Client: Which surface of the target does this nanobody cover?

Consultant: It covers a patch of helices and loops on a CGCAxxGCC family protein from Bacillota, where aromatic side chains lie among acidic ones. All structures and binding changes here are computational predictions, not observations.

Client: The target sequence is: MTKTAADKAKEFYLDDGYNCAEASWLGLSQDLDKKEQALGVKMVSGFGGGATVGSLCGALSGAIMGIGRWYGRELGGPRSEEAKNLTKALVDAFVAEYGSLDCQGIKPKSDDYRTKCAEYVAFAVRKAEELMDQGASDDDCG

The starting nanobody, numbered sequentially rather than by an antibody scheme, is: QVQLQESGGGLVQPGGSLRLSCAASGTDIGRNRGGWYRQAPGKERELVASIRKNGKSKYAESVEGRFTISRDNVKNTLYLQMNSLKPEDTAMYYCRDYKTNSWGQGTQVTVSS

What does R33D in the binder's CDR1 do?

Consultant: Predicted affinity is much lower. R33 forms salt bridges with target D31 and E129, despite lying near target R69. Aspartate loses both and sits near target E129 and D133, which probably repel it.

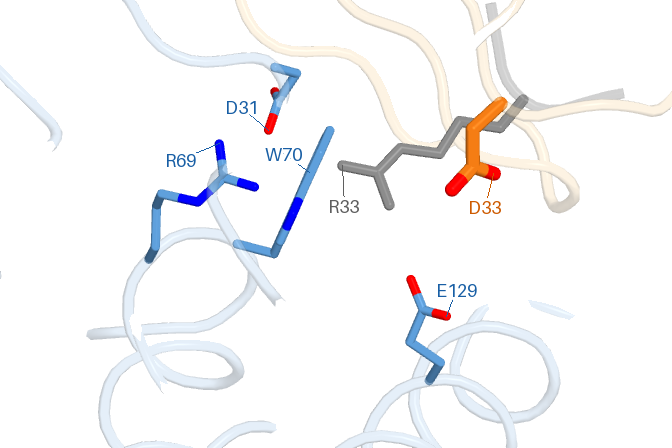
R33D beside target D31, R69, W70 and E129, with the old side chain gray, the new one orange and target residues blue. In every panel, a dashed line is a polar contact in that particular model; the text follows the consensus of the predictions, so the two can differ.

Client: What about R31K in CDR1 with K58L in CDR2?

Consultant: Predicted affinity is about the same. Position 31 loses only marginal contacts. L58 lies against target R69 and W70 but lacks lysine's hydrogen bond to the R69 backbone, and binder Y37 loses its bond to the target D31 backbone.

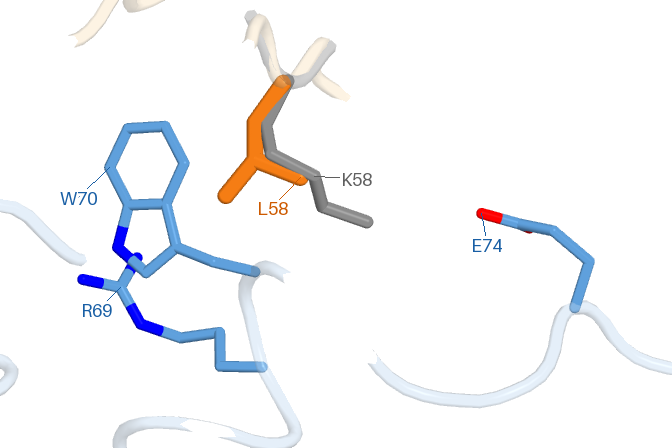
K58L with target R69, W70 and E74.

Client: And D28I in CDR1 with K58P?

Consultant: This is a far poorer predicted binder, with no reliable placement on the target. D28 has no stable contact to lose, whereas K58 touches target R69 and W70. Proline may distort CDR2, but the changes aren't separated.

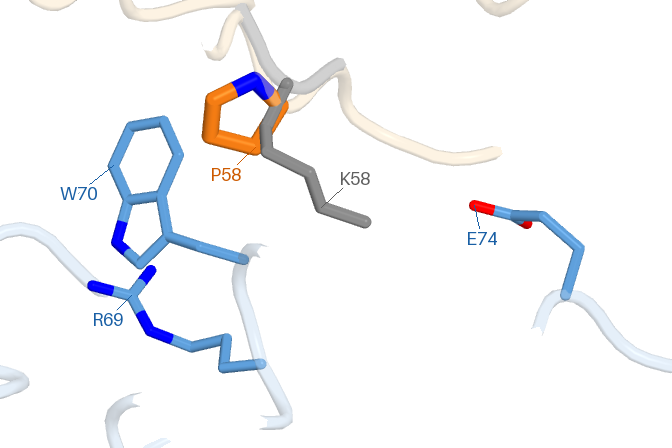
K58P overlaid on the baseline pose, with target R69, W70 and E74.

Client: How does T100I in CDR3 fare?

Consultant: Predicted binding is essentially unchanged. Either side chain only grazes target T2, and a new contact between binder R33 and target W70 brings no evident benefit.

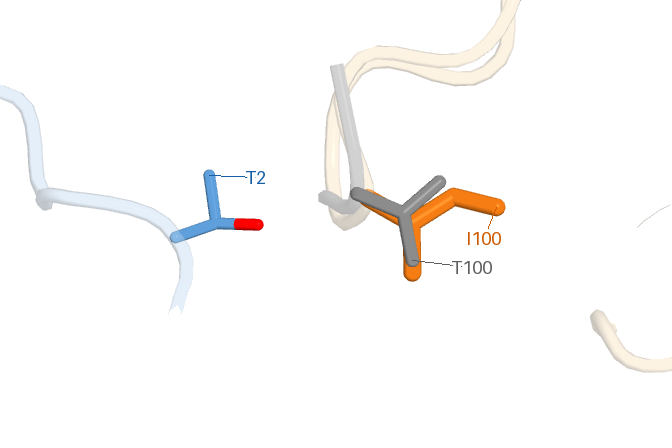
T100I with target T2.

Client: Suppose R33E is paired with Y98W in CDR3?

Consultant: Predicted affinity decreases sharply. W98 keeps tyrosine's contact with target D31 and adds Q30. E33 trades arginine's salt bridges for a place near target E129 and D133, suggesting the same repulsion as with aspartate.

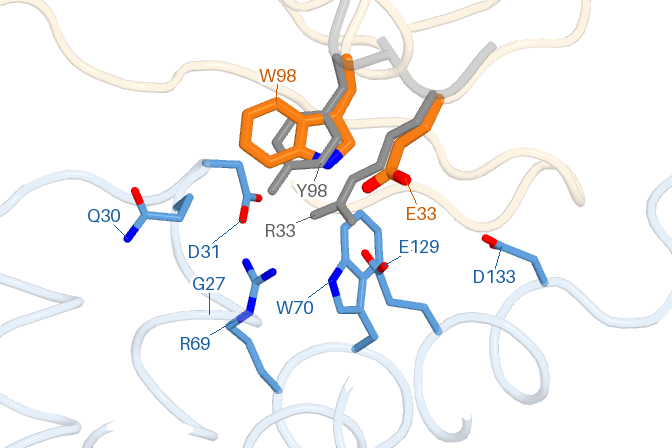
R33E and Y98W with target Q30, D31, E129 and D133.

Client: What does R33S do?

Consultant: Predicted affinity holds about level. Serine makes no lasting contact, while binder S50 gains a hydrogen bond to target D31. The salt bridges thus seem dispensable, which points to added negative charge as the trouble with the acidic variants.

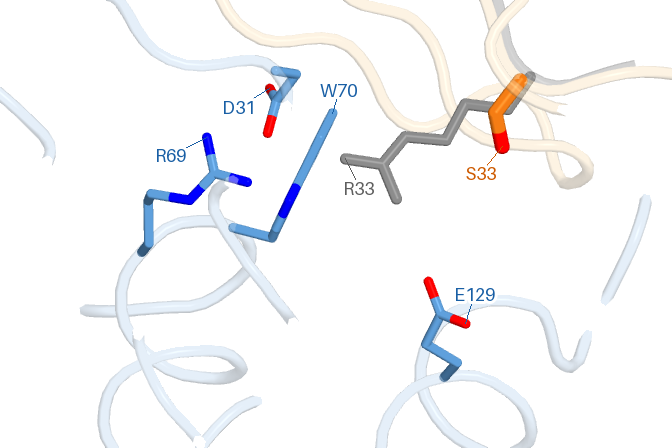
R33S with target D31, R69, W70 and E129.

Client: And R31P?

Consultant: It is predicted to weaken binding. R31 only brushes target S137 and D139, but with proline there, binder N54 loses its hydrogen bond to the target Q134 backbone and its contact with A136. Proline may shift the neighboring loop indirectly.

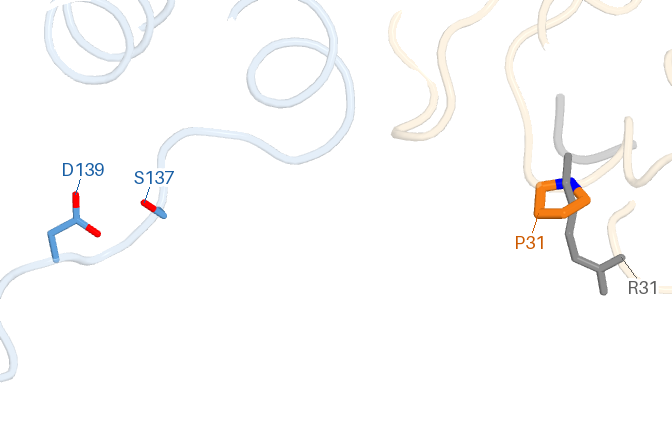
R31P with target S137 and D139.

Client: What happens with N101K in CDR3?

Consultant: It is a comparable predicted binder. Asparagine has no steady partner, while lysine rests against target T2 and hydrogen-bonds to the K3 backbone. Extra contacts need not raise predicted affinity.

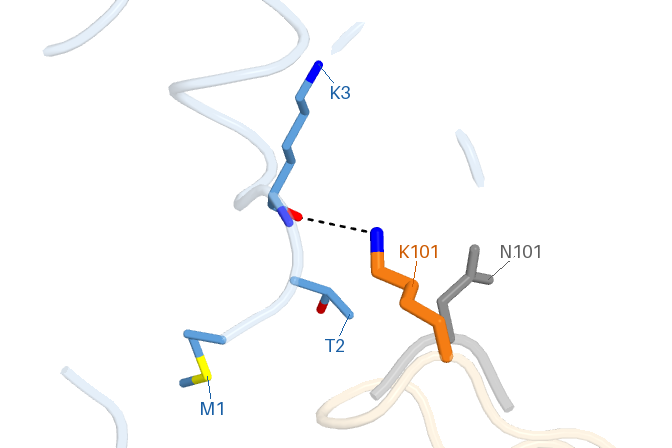
N101K with target M1, T2 and K3.

Client: How about R33P?

Consultant: Predicted affinity is lower. As with serine, the salt bridges go and binder S50 bonds to target D31, but binder N54 also loses its bond to the target Q134 backbone. That suggests a cost from proline's rigid backbone.

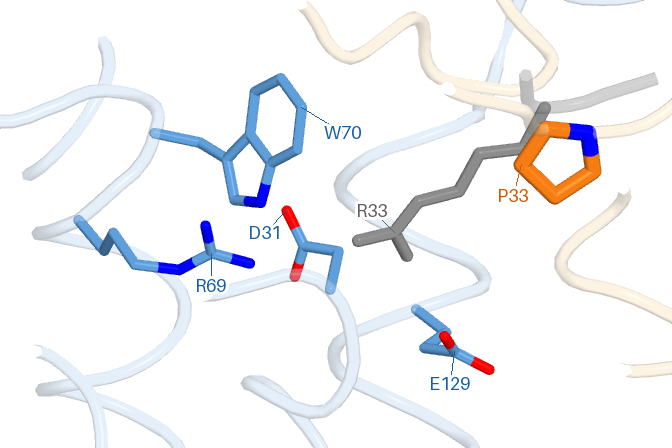
R33P with target D31, R69, W70 and E129.

Client: What about R96K in CDR3?

Consultant: Predicted affinity hardly moves. Arginine only skims target Q30 and D31, so apparently little is lost when lysine holds neither.

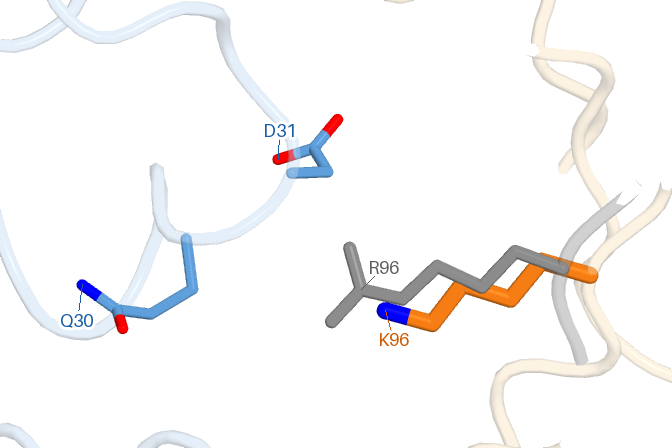
R96K with target Q30 and D31.

Client: And R31K with Y98M?

Consultant: Predicted binding stays much the same. K31 remains at the fringe, near target D139. Methionine lies against target D31 as tyrosine does, so an aromatic ring seems unnecessary at 98.

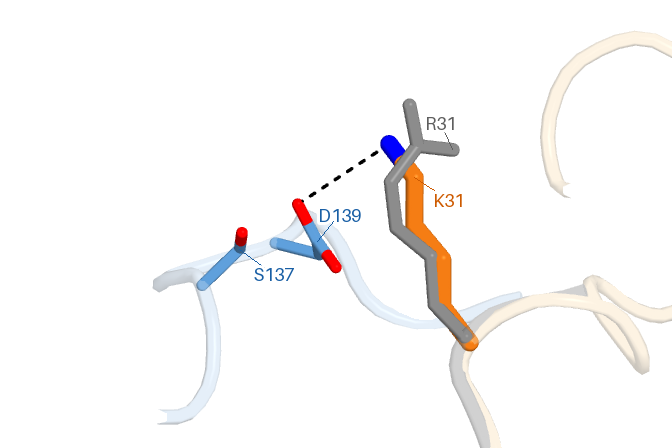
R31K with target S137 and D139.

Client: What do S50W and K58V, both in CDR2, do?

Consultant: They are predicted to weaken binding greatly, and the bound arrangement is uncertain. S50 sits just within reach of target D31 and W70, so tryptophan may not fit, while valine cannot supply lysine's side-chain hydrogen bond. Either could be responsible.

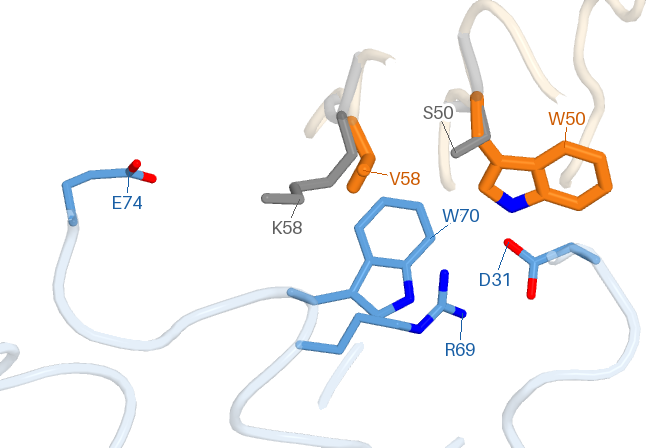
S50W and K58V overlaid on the baseline pose, with target D31, R69, W70 and E74.

Client: How does R31K with R33Y compare?

Consultant: Predicted affinity is similar to that of the baseline, still the starting design. K31 has no stable contact. Y33 exchanges the salt bridges for a hydrogen bond to target D31 and packing against D31 and W70.

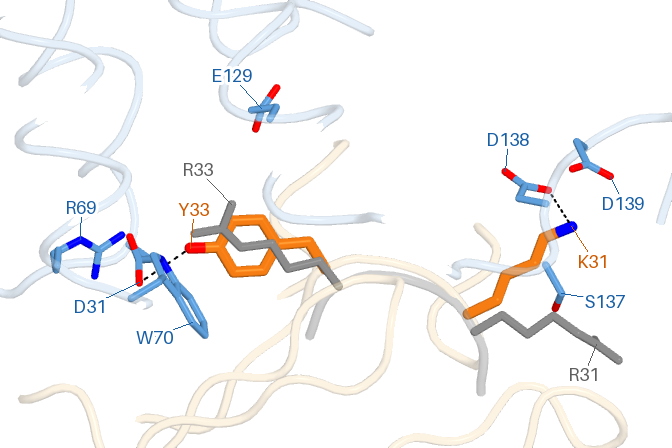
R33Y and R31K with target D31, W70, E129, S137 and D139.

Client: And R33Y with K58L?

Consultant: Predicted affinity is higher, and this variant becomes the baseline. In place of the salt bridges, Y33 hydrogen-bonds to target D31 and touches W70. L58 gives up lysine's hydrogen bond and packs against target R69 and W70. Covering W70 while removing positive charges near R69 plausibly helps. Each change is neutral when paired with R31K, so neither earns the credit alone.

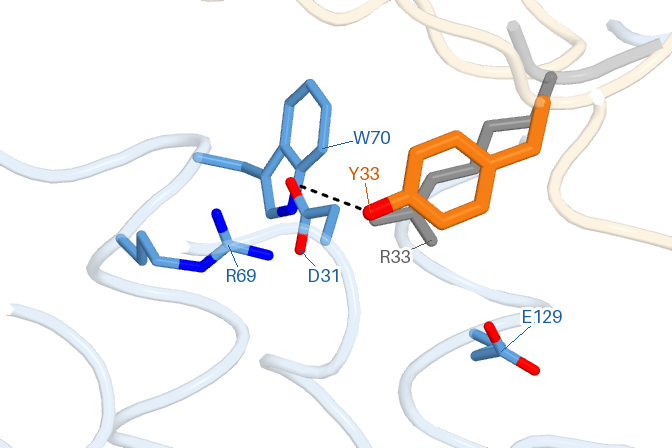
R33Y with target D31, R69, W70 and E129.

Client: From that baseline, what about K56M and L58R in CDR2?

Consultant: Predicted affinity decreases. M56 still lies against target W70 and Y71 but loses lysine's salt bridge to E82. R58 keeps the contact with target W70 and drops R69. Either loss may contribute.

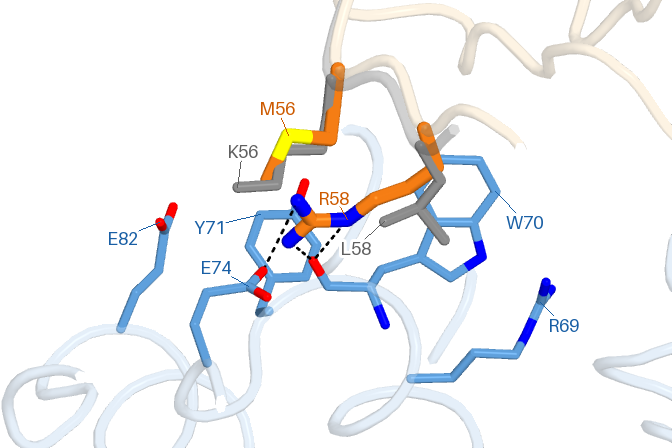
K56M and L58R with target R69, W70, Y71 and E82.

Client: And Y33R with L58P?

Consultant: This is a much poorer predicted binder, without a trustworthy pose to read contacts from. Both replaced residues touch target W70 in the baseline. Since the starting design accommodates R33, proline is the likelier cause.

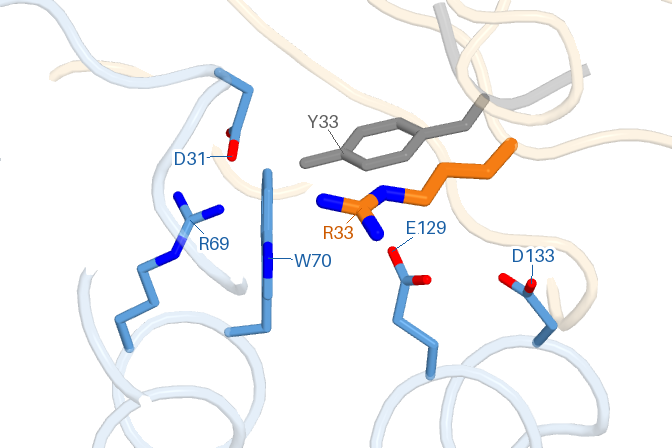
Y33R with target D31, R69, W70, E129 and D133.

Client: What does Y98L do?

Consultant: It is predicted to strengthen binding, and it joins the baseline. Leucine rests against target D31 just as tyrosine does, so the contacts don't explain the gain.

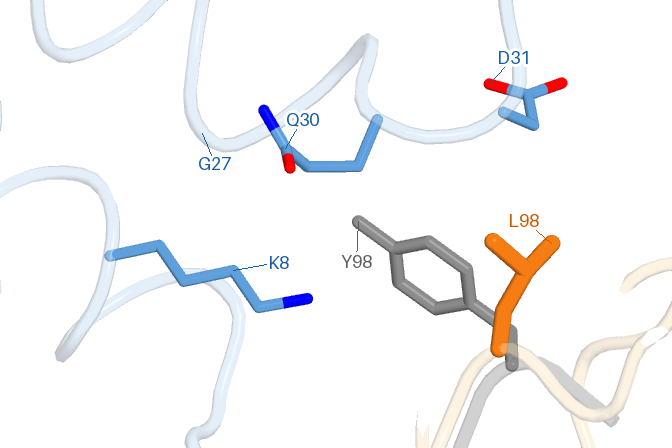
Y98L with target K8, G27, Q30 and D31.

Client: How about Y33M together with R52F in CDR2?

Consultant: Predicted affinity is far lower, and no dependable pose emerges. In the baseline, R52 forms salt bridges with target E129 and D133 and lies against W70 and M132. Phenylalanine cannot pair with those charges, and methionine lacks the hydroxyl Y33 offers target D31. Both losses may matter.

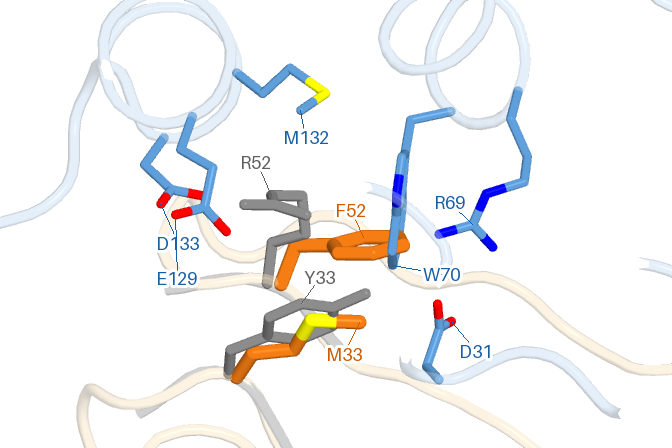
R52F and Y33M overlaid on the baseline pose, with target D31, W70, E129, M132 and D133.

Client: Which design is best overall?

Consultant: The one carrying R33Y, K58L and Y98L is a far better predicted binder than the start, with a confidently modelled interface. Its sequence is: QVQLQESGGGLVQPGGSLRLSCAASGTDIGRNYGGWYRQAPGKERELVASIRKNGKSLYAESVEGRFTISRDNVKNTLYLQMNSLKPEDTAMYYCRDLKTNSWGQGTQVTVSS

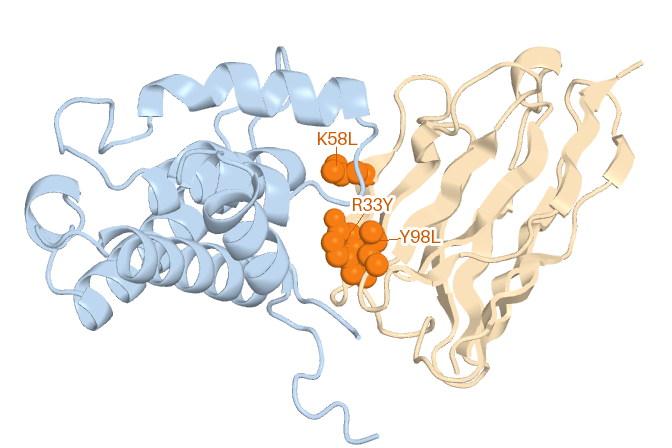
The final complex, with the target pale blue, the binder pale orange and the side chains that differ from the start as orange spheres.

Client: So what does this target want from a binder?

Consultant: The predictions favor packing around target W70 and hydrogen bonds to target D31. Tyrosine at binder position 33 supplies both, and is favored together with leucine at 58. Small, polar S50 also reaches both residues, while leucine at 98 is preferred to tyrosine against D31.

The rest of the interface lies largely in CDR2. Positively charged R52 pairs with target E129 and D133, and polar N54 bonds to target Y71 and the backbone of M132 and Q134. The long side chain of K56 covers target W70 and Y71, though its salt bridge to E82 is absent from the final design. Binder Y37, L47 and R96 add hydrogen bonds along the target loop from Q30 to D33. These roles rest mainly on modelled contacts rather than isolated changes.

The predictions disfavor acidic residues at binder position 33 and proline at 31 or 33. Proline at 58, tryptophan at 50 and loss of R52 also look risky, although each appears only alongside another change.